# Editing a nanobody against the phosphocarrier protein HPr

The target was the phosphocarrier protein HPr from Corynebacterium.

Target sequence: MATQHVHVGSKVGIHARPASVIAERASRFQEEILIELIDSPEPDNEPADASSTLMLMALGAGYGDEVTITSTNAVAVEQIAQLIAQDLSD

Starting nanobody, numbered sequentially along the chain: ELQLVESGGGLVQAGGSLTVSCAASGRTISGLPMGWSRQAPGKERELVAVISSSGRTVYADTVKGRFTISRDNAKNTLYLQMNSLKPEDTAMYYCAAEIPEIPPKLYWGQGTQVTVSG

The two are predicted to dock like this:
């Protein structure tokens, strides 16, 4: 199980367009990739499936927020972390 | 092909309650991530509530404690129960469902108008 922490680089946060870019990349891996907002104020917050645009948008992750990426595929963790750190707003 | 049709919108007084529905056809909604978004005039579309494939629910801070998303798989219908409505809840409410394809495909309904007066 590989894990990485990263700060959201998209100025608008993980909204529709950044979420769709992330979900497209995540869907190319066979392994499940989970993303969780660090220090969420919600006690029932569950990890989001990175291949789901809706669940990524629901994270409520804004610019600069820290998230955790977890998967059995370390390459997937690295690639998704890089996308999350980029500004995908454009 | 999946089709989503919202209904149940209308005019309601502040403090009131309303339930909007999203009837799905063409495919069962069991196990699909689904949700509700809204768009007020002059504003961007805002995600309001989501229900995951496993049934976990997530709400926007602006509606937390007032709105409840639910799904009835037997009726192939998604619901949004809205309580303690405020004028700022006035918007067109859209149902969404996500098909786990490569790339994932997000389907939207045509919307139902909710107007909160007072």
């Amino acid at each position: 199980m590989a894990t990485q922490h990263v700060h959201v680089g998209s100025k608008v946060g993980i909204h529709a367009r950044p979420a769709s870019v992330i979900a497209e990349r995540a869907s190319r891996f066979q392994e499940e990739i989970l993303i969780e907002l660090i220090d969420s104020p919600e006690p029932d917050n569950e990890p989001a499936d990175a291949s789901s645009t809706l669940m990524l948008m629901a994270l409520g992750a804004g610019y600069g927020d820290e998230v955790t990426i977890t998967s059995t595929n370390a390459v997937a963790v690295e690639q998704i972390a890089q996308l999350i750190a980029q500004d995908l707003s454009d | 092909e999946l089709q989503l049709v919202e209904s149940g919108g209308g005019l309601v007084q502040a403090g009131g309650s309303l339930t909007v529905s999203c009837a799905a056809s063409g495919r069962t909604i069991s196990g699909l991530p689904m949700g509700w978004s809204r768009q007020a005039p002059g504003k961007e579309r805002e995600l309001v509530a989501v229900i995951s494939s496993s049934g976990r629910t997530v709400y926007a801070d602006t509606v937390k404690g007032r709105f409840t998303i639910s799904r009835d798989n037997a009726k192939n219908t998604l619901y949004l129960q809205m309580n303690s409505l405020k004028p700022e809840d006035t918007a067109m409410y859209y149902c969404a469902a996500e098909i786990p394809e490569i790339p994932p495909k997000l389907y939207w309904g045509q919307g139902t108008q909710v107007t909160v007066s007072g």

All structures and binding outcomes here are computed predictions, with no affinity measurements behind them.

## Step 1: T28S + I102V

T28S + I102V improved predicted binding over the starting nanobody. In CDR3, Ile102 had rested against target Ser27; the shorter Val102 kept that contact and also met target Arg28. Binder position 28, in CDR1, made no steady contact before or after, so the valine was the likelier contributor, although it was not tested alone. This variant became the working design.

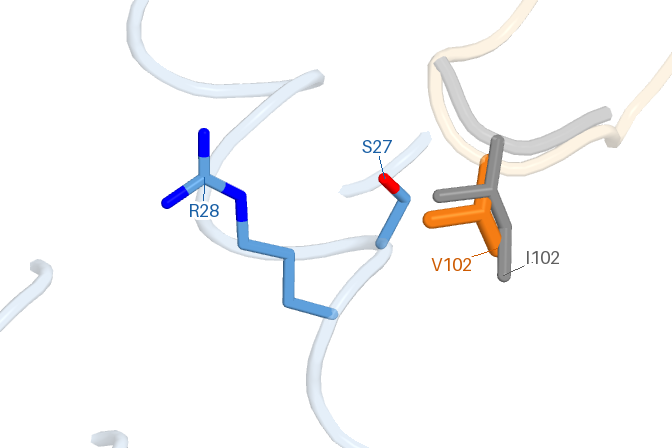
I102V is shown with the old side chain in gray, the new one in orange, and target Ser27 and Arg28 in blue. Here and below, any dashes link polar atoms that lie close in one sampled model; only those that persist from model to model count as bonds in the text.

## Step 2: G35D + E98Q + P103I

G35D + E98Q + P103I sharply reduced predicted binding, and the variant could not be placed reliably on HPr. In the working design, CDR3 Glu98 hydrogen-bonded to target Ser52 and Thr53 and to the backbone of Thr53 and Leu54. A carboxylate suits exposed backbone NH groups near the start of a helix, and neutral glutamine may have served less well. However, binder Pro103, against target Glu24, and Gly35, near target Leu54, changed too.

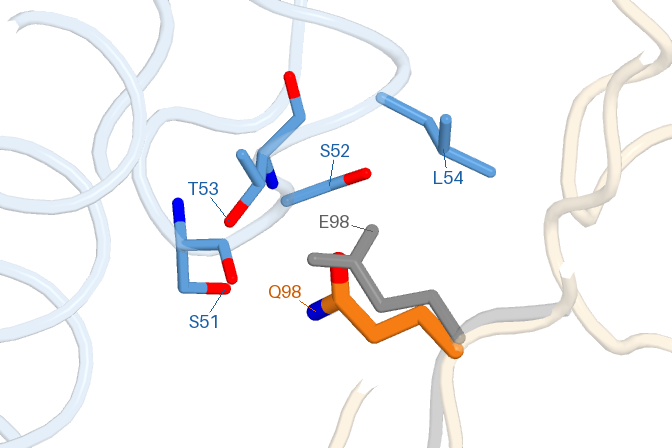
E98Q is laid onto the earlier design's pose beside target Ser52, Thr53 and Leu54.

## Step 3: G35L + P104H

G35L + P104H gave a much poorer predicted binder, with no dependable model of the complex. CDR1 Gly35 had grazed target Leu54, and CDR3 Pro104 had lain against target Ala23 and Ser27. Both replacements added bulk and changed backbone preferences, so crowding or altered loop shape was plausible.

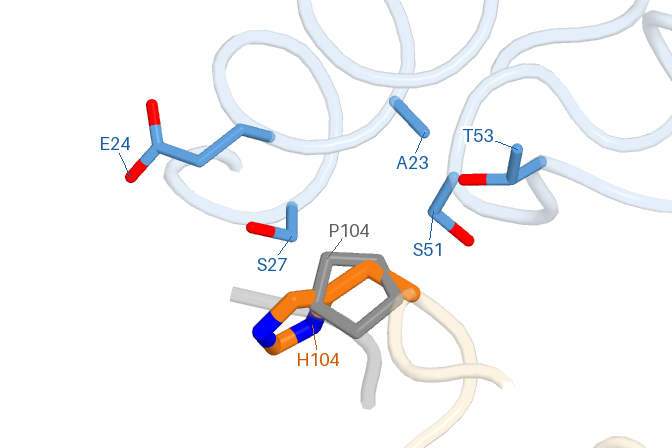
P104H appears with target Ala23, Glu24, Ser27, Ser51 and Thr53.

## Step 4: V58W + E98N

V58W + E98N was predicted to destabilize the complex greatly. The shorter, neutral Asn98 kept the hydrogen bonds to target Ser52 and the nearby backbone but lost the one to the Thr53 side chain. In CDR2, Trp58 stayed against target Ala58 and added a bond to its backbone. Elsewhere, binder Val50 left target Met55, and binder Val102 left target Ser27 and Arg28, suggesting a disturbance beyond the edited sites.

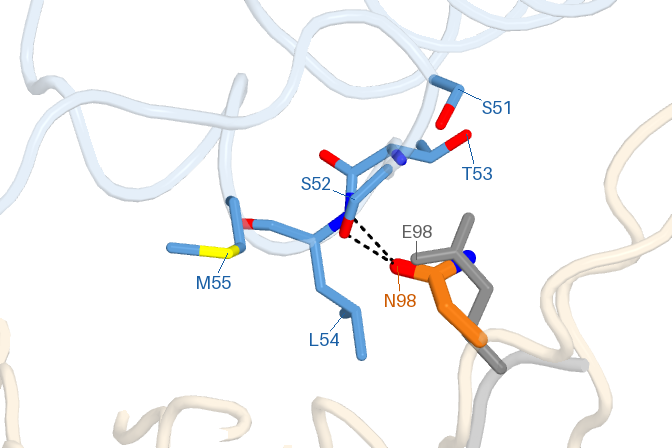
E98N is drawn with the target stretch from Ser51 to Met55.

## Step 5: M34Q + E98M

With M34Q + E98M, the modelled interaction became far weaker, and no trustworthy arrangement emerged. CDR1 Met34 had only brushed target Leu54, whereas binder Glu98 had held a hydrogen-bond network. Methionine cannot reproduce that network, making E98M the more probable cause.

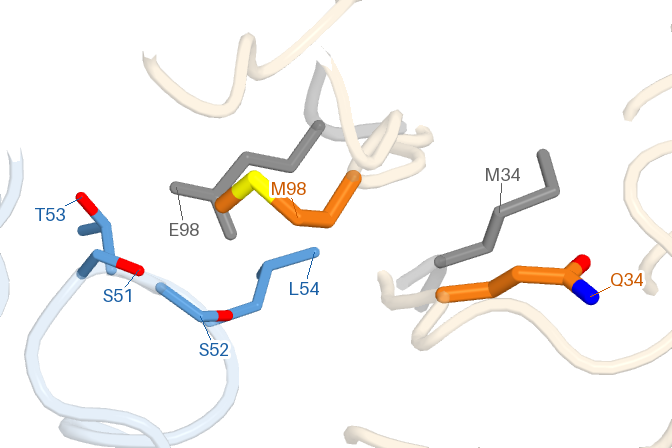
E98M and M34Q are shown with target Ser51, Ser52, Thr53 and Leu54.

## Step 6: E98S + L106V

Predicted affinity was much lower after E98S + L106V. Both edits shortened CDR3 side chains. Ser98 touched target Leu54 but made none of the glutamate's hydrogen bonds, while Val106 only skimmed the leucine that Leu106 had pressed against. The salt bridge from binder Arg56 to target Glu46 also disappeared. Serine can hydrogen-bond, but here it probably lacked the reach.

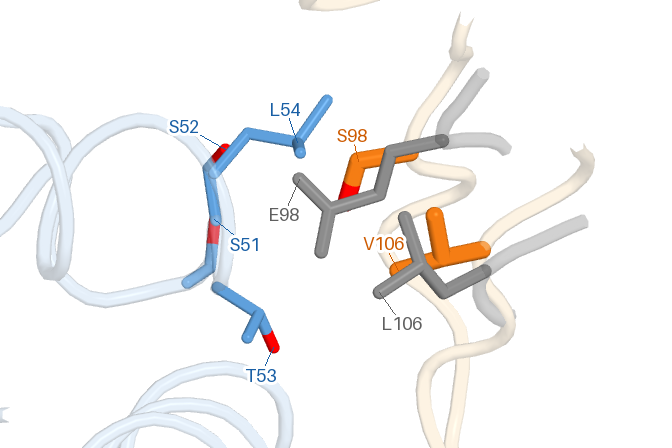
E98S and L106V appear beside target residues Ser51 to Leu54.

## Step 7: A96S + P104A + L106D

A96S + P104A + L106D, all in CDR3, greatly reduced predicted binding. Ser96 remained marginal to target Leu54, but Ala104 and Asp106 made no steady target contact. The nanobody shifted, with its Val50 trading target Met55 for Leu54 and Met57, and its Leu47 and Ser52 losing contacts. Putting a charge where one leucine had met another may have contributed, as may losing the rigid proline.

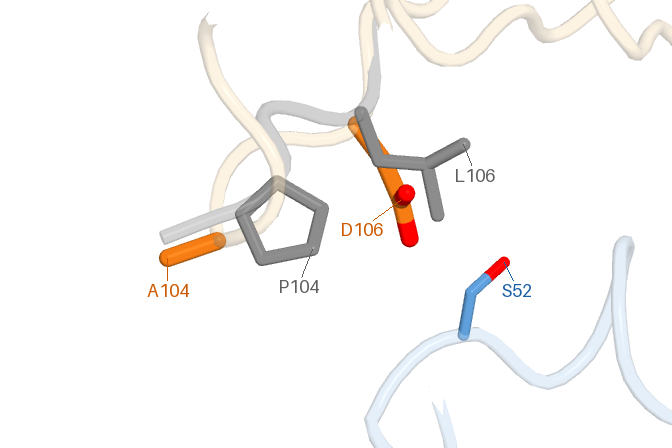
P104A and L106D are shown with target Ser52, the old binder laid onto the new pose.

## Step 8: R56H + E98H

R56H + E98H made a far poorer predicted binder, whose position on HPr was uncertain. CDR2 Arg56 had formed a salt bridge with target Glu46, and binder Glu98 had engaged the start of the target helix. Histidine is mostly neutral and shaped differently from both, so it probably replaced neither well.

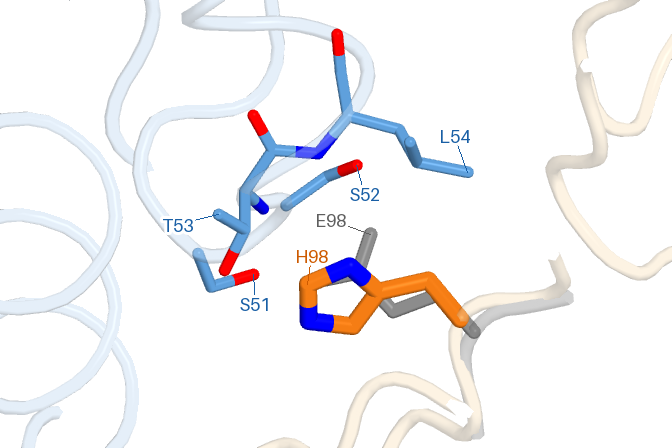
E98H is overlaid on the earlier design's pose with target residues Ser51 to Leu54.

## Step 9: M34A + R56K

M34A + R56K was predicted to stabilize the complex. Binder Lys56 kept the positive charge and the salt bridge to target Glu46, while Ala34, like the methionine before it, made only glancing contact with target Leu54. These contacts did not explain the gain. Both edits entered the working design.

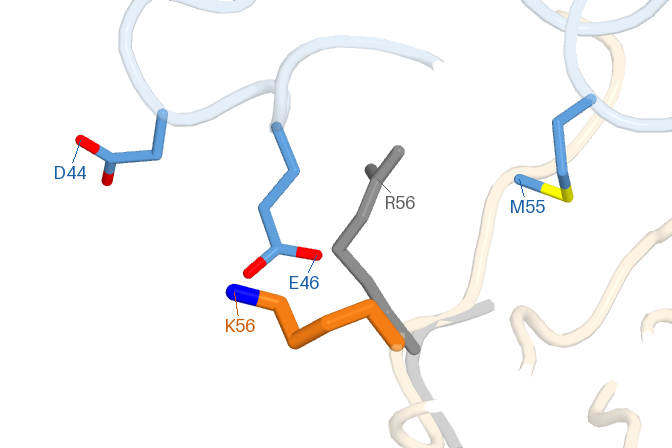
R56K is drawn with target Asp44, Glu46 and Met55.

## Step 10: A34Y + I51Y + E98H

After A34Y + I51Y + E98H, predicted affinity was far lower, and the complex could not be modelled with confidence. Binder Ala34 and Ile51 had scarcely reached target Leu54 and Met55, respectively. Such positions usually face into a nanobody's fold, where tyrosines might be crowded, although losing Glu98 could also have accounted for the result.

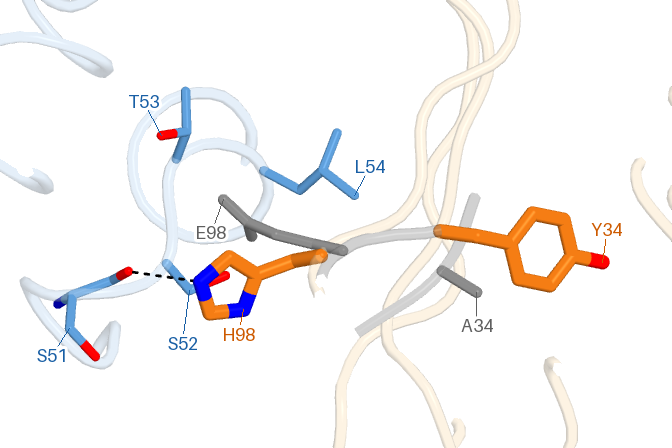
E98H and A34Y appear with target Ser52, Thr53 and Leu54.

## Step 11: S54L + V58A

S54L + V58A left predicted binding essentially unchanged. In CDR2, Ser54 had lightly touched target Glu46 and Val58 had rested on target Ala58; neither replacement kept a steady contact. Those contacts apparently mattered little in this setting, unless the edits offset each other. Neither edit was carried forward.

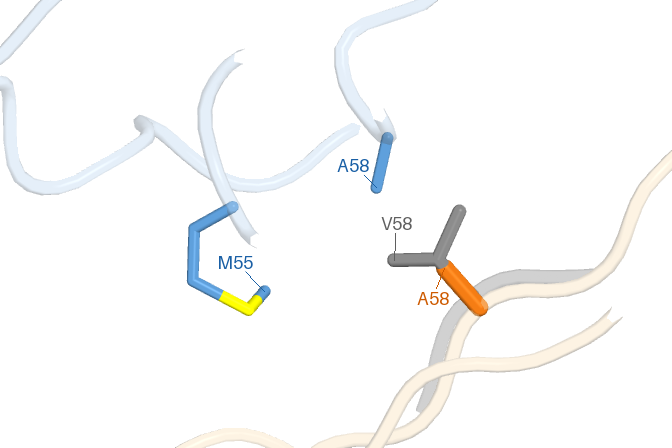
The binder's V58A is shown with target Met55 and Ala58.

## Step 12: A34M + S52W

The modelled interaction got weaker with A34M + S52W. CDR2 Ser52 had contacted target Met55, and Trp52 additionally spread against target Glu46 and Ala48, so broader contact did not ensure a better prediction. Binder Met34 remained peripheral to target Leu54, but it reversed an edit from step 9, and the tryptophan could not be blamed alone.

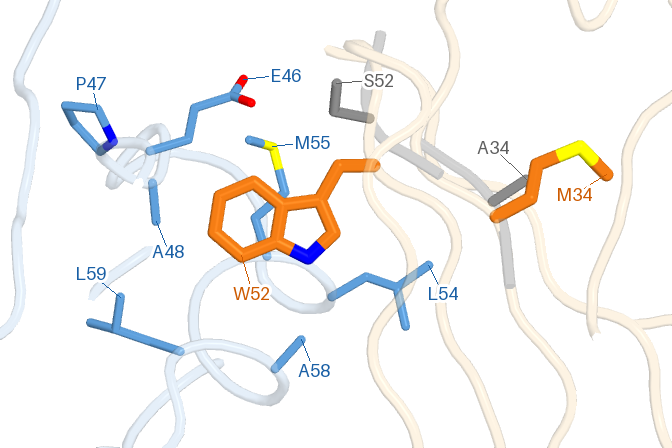
S52W and A34M are drawn with target residues including Glu46, Ala48, Leu54 and Met55.

## Step 13: P33V + K56S + V58I

Predicted affinity was higher with P33V + K56S + V58I. CDR1 Val33 preserved the proline's contacts with target Leu54 and Met55. In CDR2, Ser56 replaced the salt bridge to target Glu46 with a hydrogen bond, and Ile58 reached target Asn45 and Met55 as well as Ala58. Framework Lys64 gained contact with target Glu42, while binder Val50 and Pro104 lost target Met55 and Ser27, respectively.

The isoleucine's extra carbon may have covered the nonpolar surface more fully, but its share could not be separated. All three edits joined the working design.

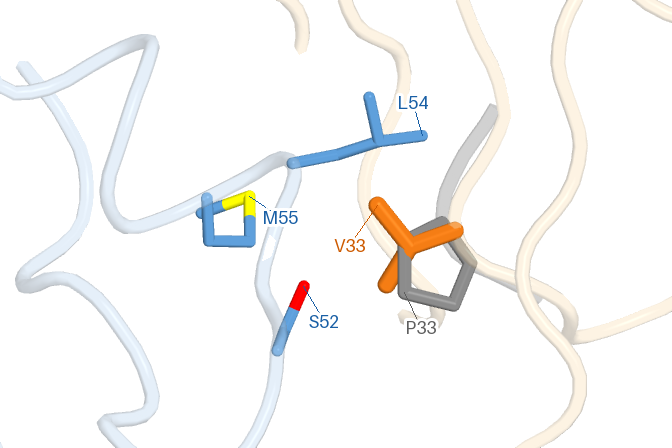
P33V appears beside target Ser52, Leu54 and Met55.

## Step 14: I58N + E98H

I58N + E98H was predicted to destabilize the complex severely, leaving no reliable binding geometry. The binder gave up both the hydrophobic side chain against target Met55 and Ala58 and the carboxylate facing target Ser52 and Thr53. Either loss could have mattered.

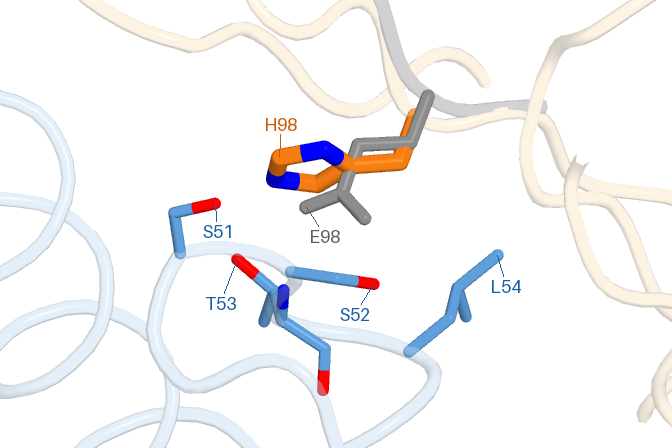
E98H is placed on the earlier design's pose next to target residues Ser51 to Leu54.

## Step 15: S56R + I58N + V102Q

S56R + I58N + V102Q reduced predicted binding by a wide margin. Binder Arg56 restored the salt bridge to target Glu46, but polar Asn58 kept only target Asn45, losing Met55 and Ala58. In CDR3, Gln102 exchanged packing against target Ser27 and Arg28 for a hydrogen bond to the Ser27 backbone, and the neighboring prolines lost target Glu24 and Ala23. The new polar bonds apparently could not repay the lost packing.

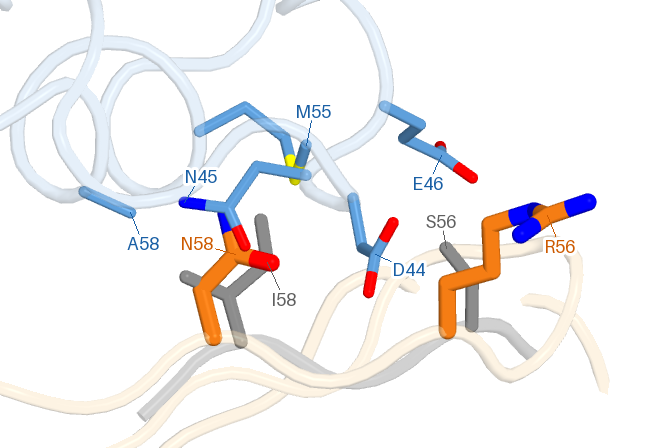
I58N and S56R are shown with target Asn45, Glu46, Met55 and Ala58.

## Step 16: V33K + L106I

V33K + L106I yielded a much poorer predicted binder. Binder Lys33 formed a salt bridge with target Asp49 and touched target Ser52 and Met55, but left Leu54, which binder Ile106 still contacted. The binder's own Ser52 lost target Glu46 and Met55, and its Val50 lost target Ala58. A long, charged side chain beside the hydrophobic patch may have unsettled CDR2.

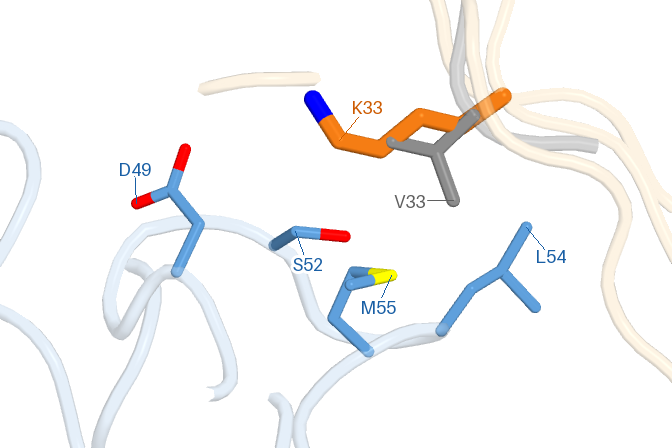
V33K is drawn with target Asp49, Ser52, Leu54 and Met55.

## Step 17: G35D + V50I + S56A

The modelled interaction weakened greatly with G35D + V50I + S56A. Binder Asp35 pressed against nonpolar target Leu54, probably a costly place for a charge, and Ala56 could not keep the serine's hydrogen bond to target Glu46. Binder Ile50 spread across target Leu54, Met55 and Ala58, perhaps displacing its neighbors: binder Ile58 lost Met55 and Ala58, and framework Leu47 lost target Met57.

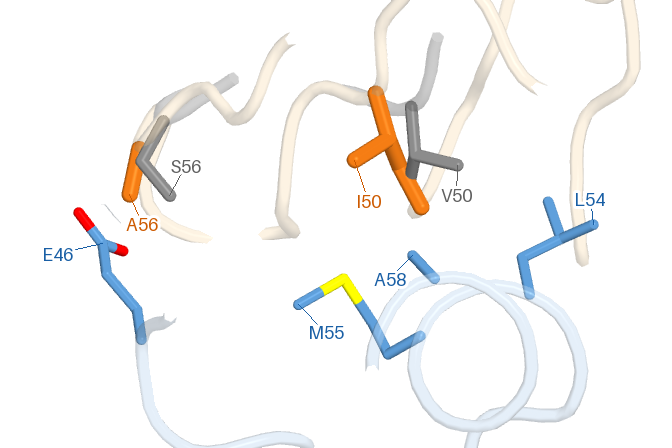
V50I and S56A appear with target Glu46, Leu54, Met55 and Ala58.

## Step 18: A96I + V102L

A96I + V102L lowered predicted affinity steeply. In CDR3, Ile96 met target Leu54 as the alanine had, while Leu102 kept target Ser27 but lost Arg28. Binder Ile58 also parted from target Asn45. These modest changes did not fully explain so large a drop, though both sites may have had little room for bulk.

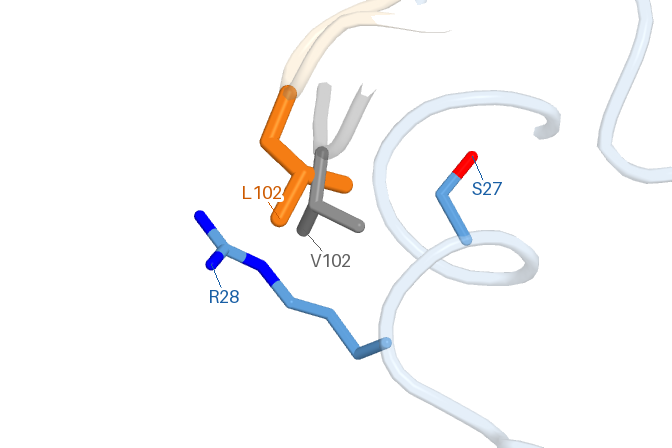
V102L is shown beside target Ser27 and Arg28.

## Step 19: S54Y + P104I

Predicted binding was much reduced by S54Y + P104I. Binder Ser54 hydrogen-bonded to target Glu46 in the working design, whereas Tyr54 only grazed it. Binder Ile104 met target Ser51 instead of Ala23, Glu98 lost its bond to the target's Thr53 side chain, and Val102 left target Ser27 and Arg28. This pattern suggested that the proline had helped hold CDR3 in shape.

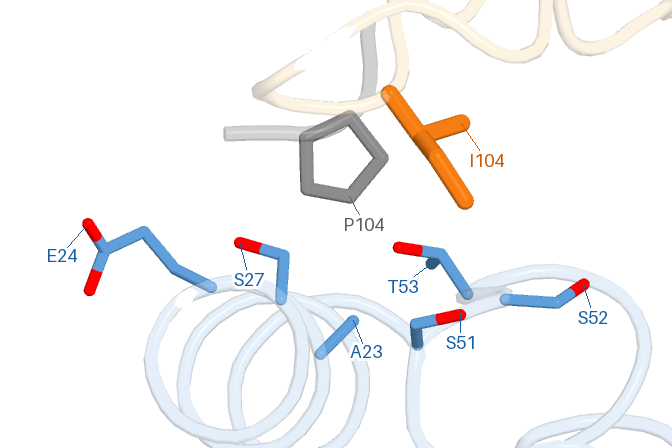
P104I is drawn with target residues including Ala23, Ser27, Ser51 and Thr53.

## The resulting design

The best design came from step 13 and carried T28S + P33V + M34A + R56S + V58I + I102V relative to the start. It was a far better predicted binder than the starting nanobody, with a confidently modelled interface.

Final sequence: ELQLVESGGGLVQAGGSLTVSCAASGRSISGLVAGWSRQAPGKERELVAVISSSGSTIYADTVKGRFTISRDNAKNTLYLQMNSLKPEDTAMYYCAAEIPEVPPKLYWGQGTQVTVSG

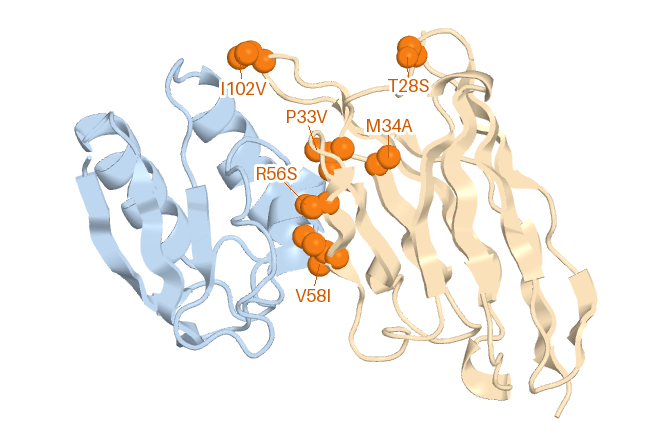
The whole final complex is shown with HPr in pale blue, the nanobody in pale orange, and side chains that differ from the start as orange spheres.

## What HPr wants from a binder

The predictions favored glutamate at binder position 98, hydrogen-bonded to target Ser52, Thr53 and the adjoining helix backbone. Every variant that replaced it fared far worse, although each carried other edits too.

They also favored small or medium nonpolar side chains around target Leu54, Met55, Met57 and Ala58, supplied by binder Val33, Leu47, Val50, Ile58, Ala96 and Leu106, with Ala34 and Gly35 nearby. Against target Ala23, Glu24, Ser27 and Arg28, the preferred CDR3 segment was compact Val102 followed by rigid Pro103 and Pro104.

The target's acidic loop took polar partners. Binder Ser52, Ser54 and Ser56 hydrogen-bonded to target Glu46, so a salt bridge was not required there. Framework Lys64 paired with target Glu42, although the like charge of binder Asp61 remained close by.

Because edits came in groups, the warnings are inferences. The predictions favored avoiding charges at binder positions 33, 35 and 106, asparagine at 58, added bulk at 34, 35, 52, 96 and 102, and replacement of Pro103 or Pro104. A new salt bridge or hydrogen bond did not rescue predicted binding when existing packing was lost along with it.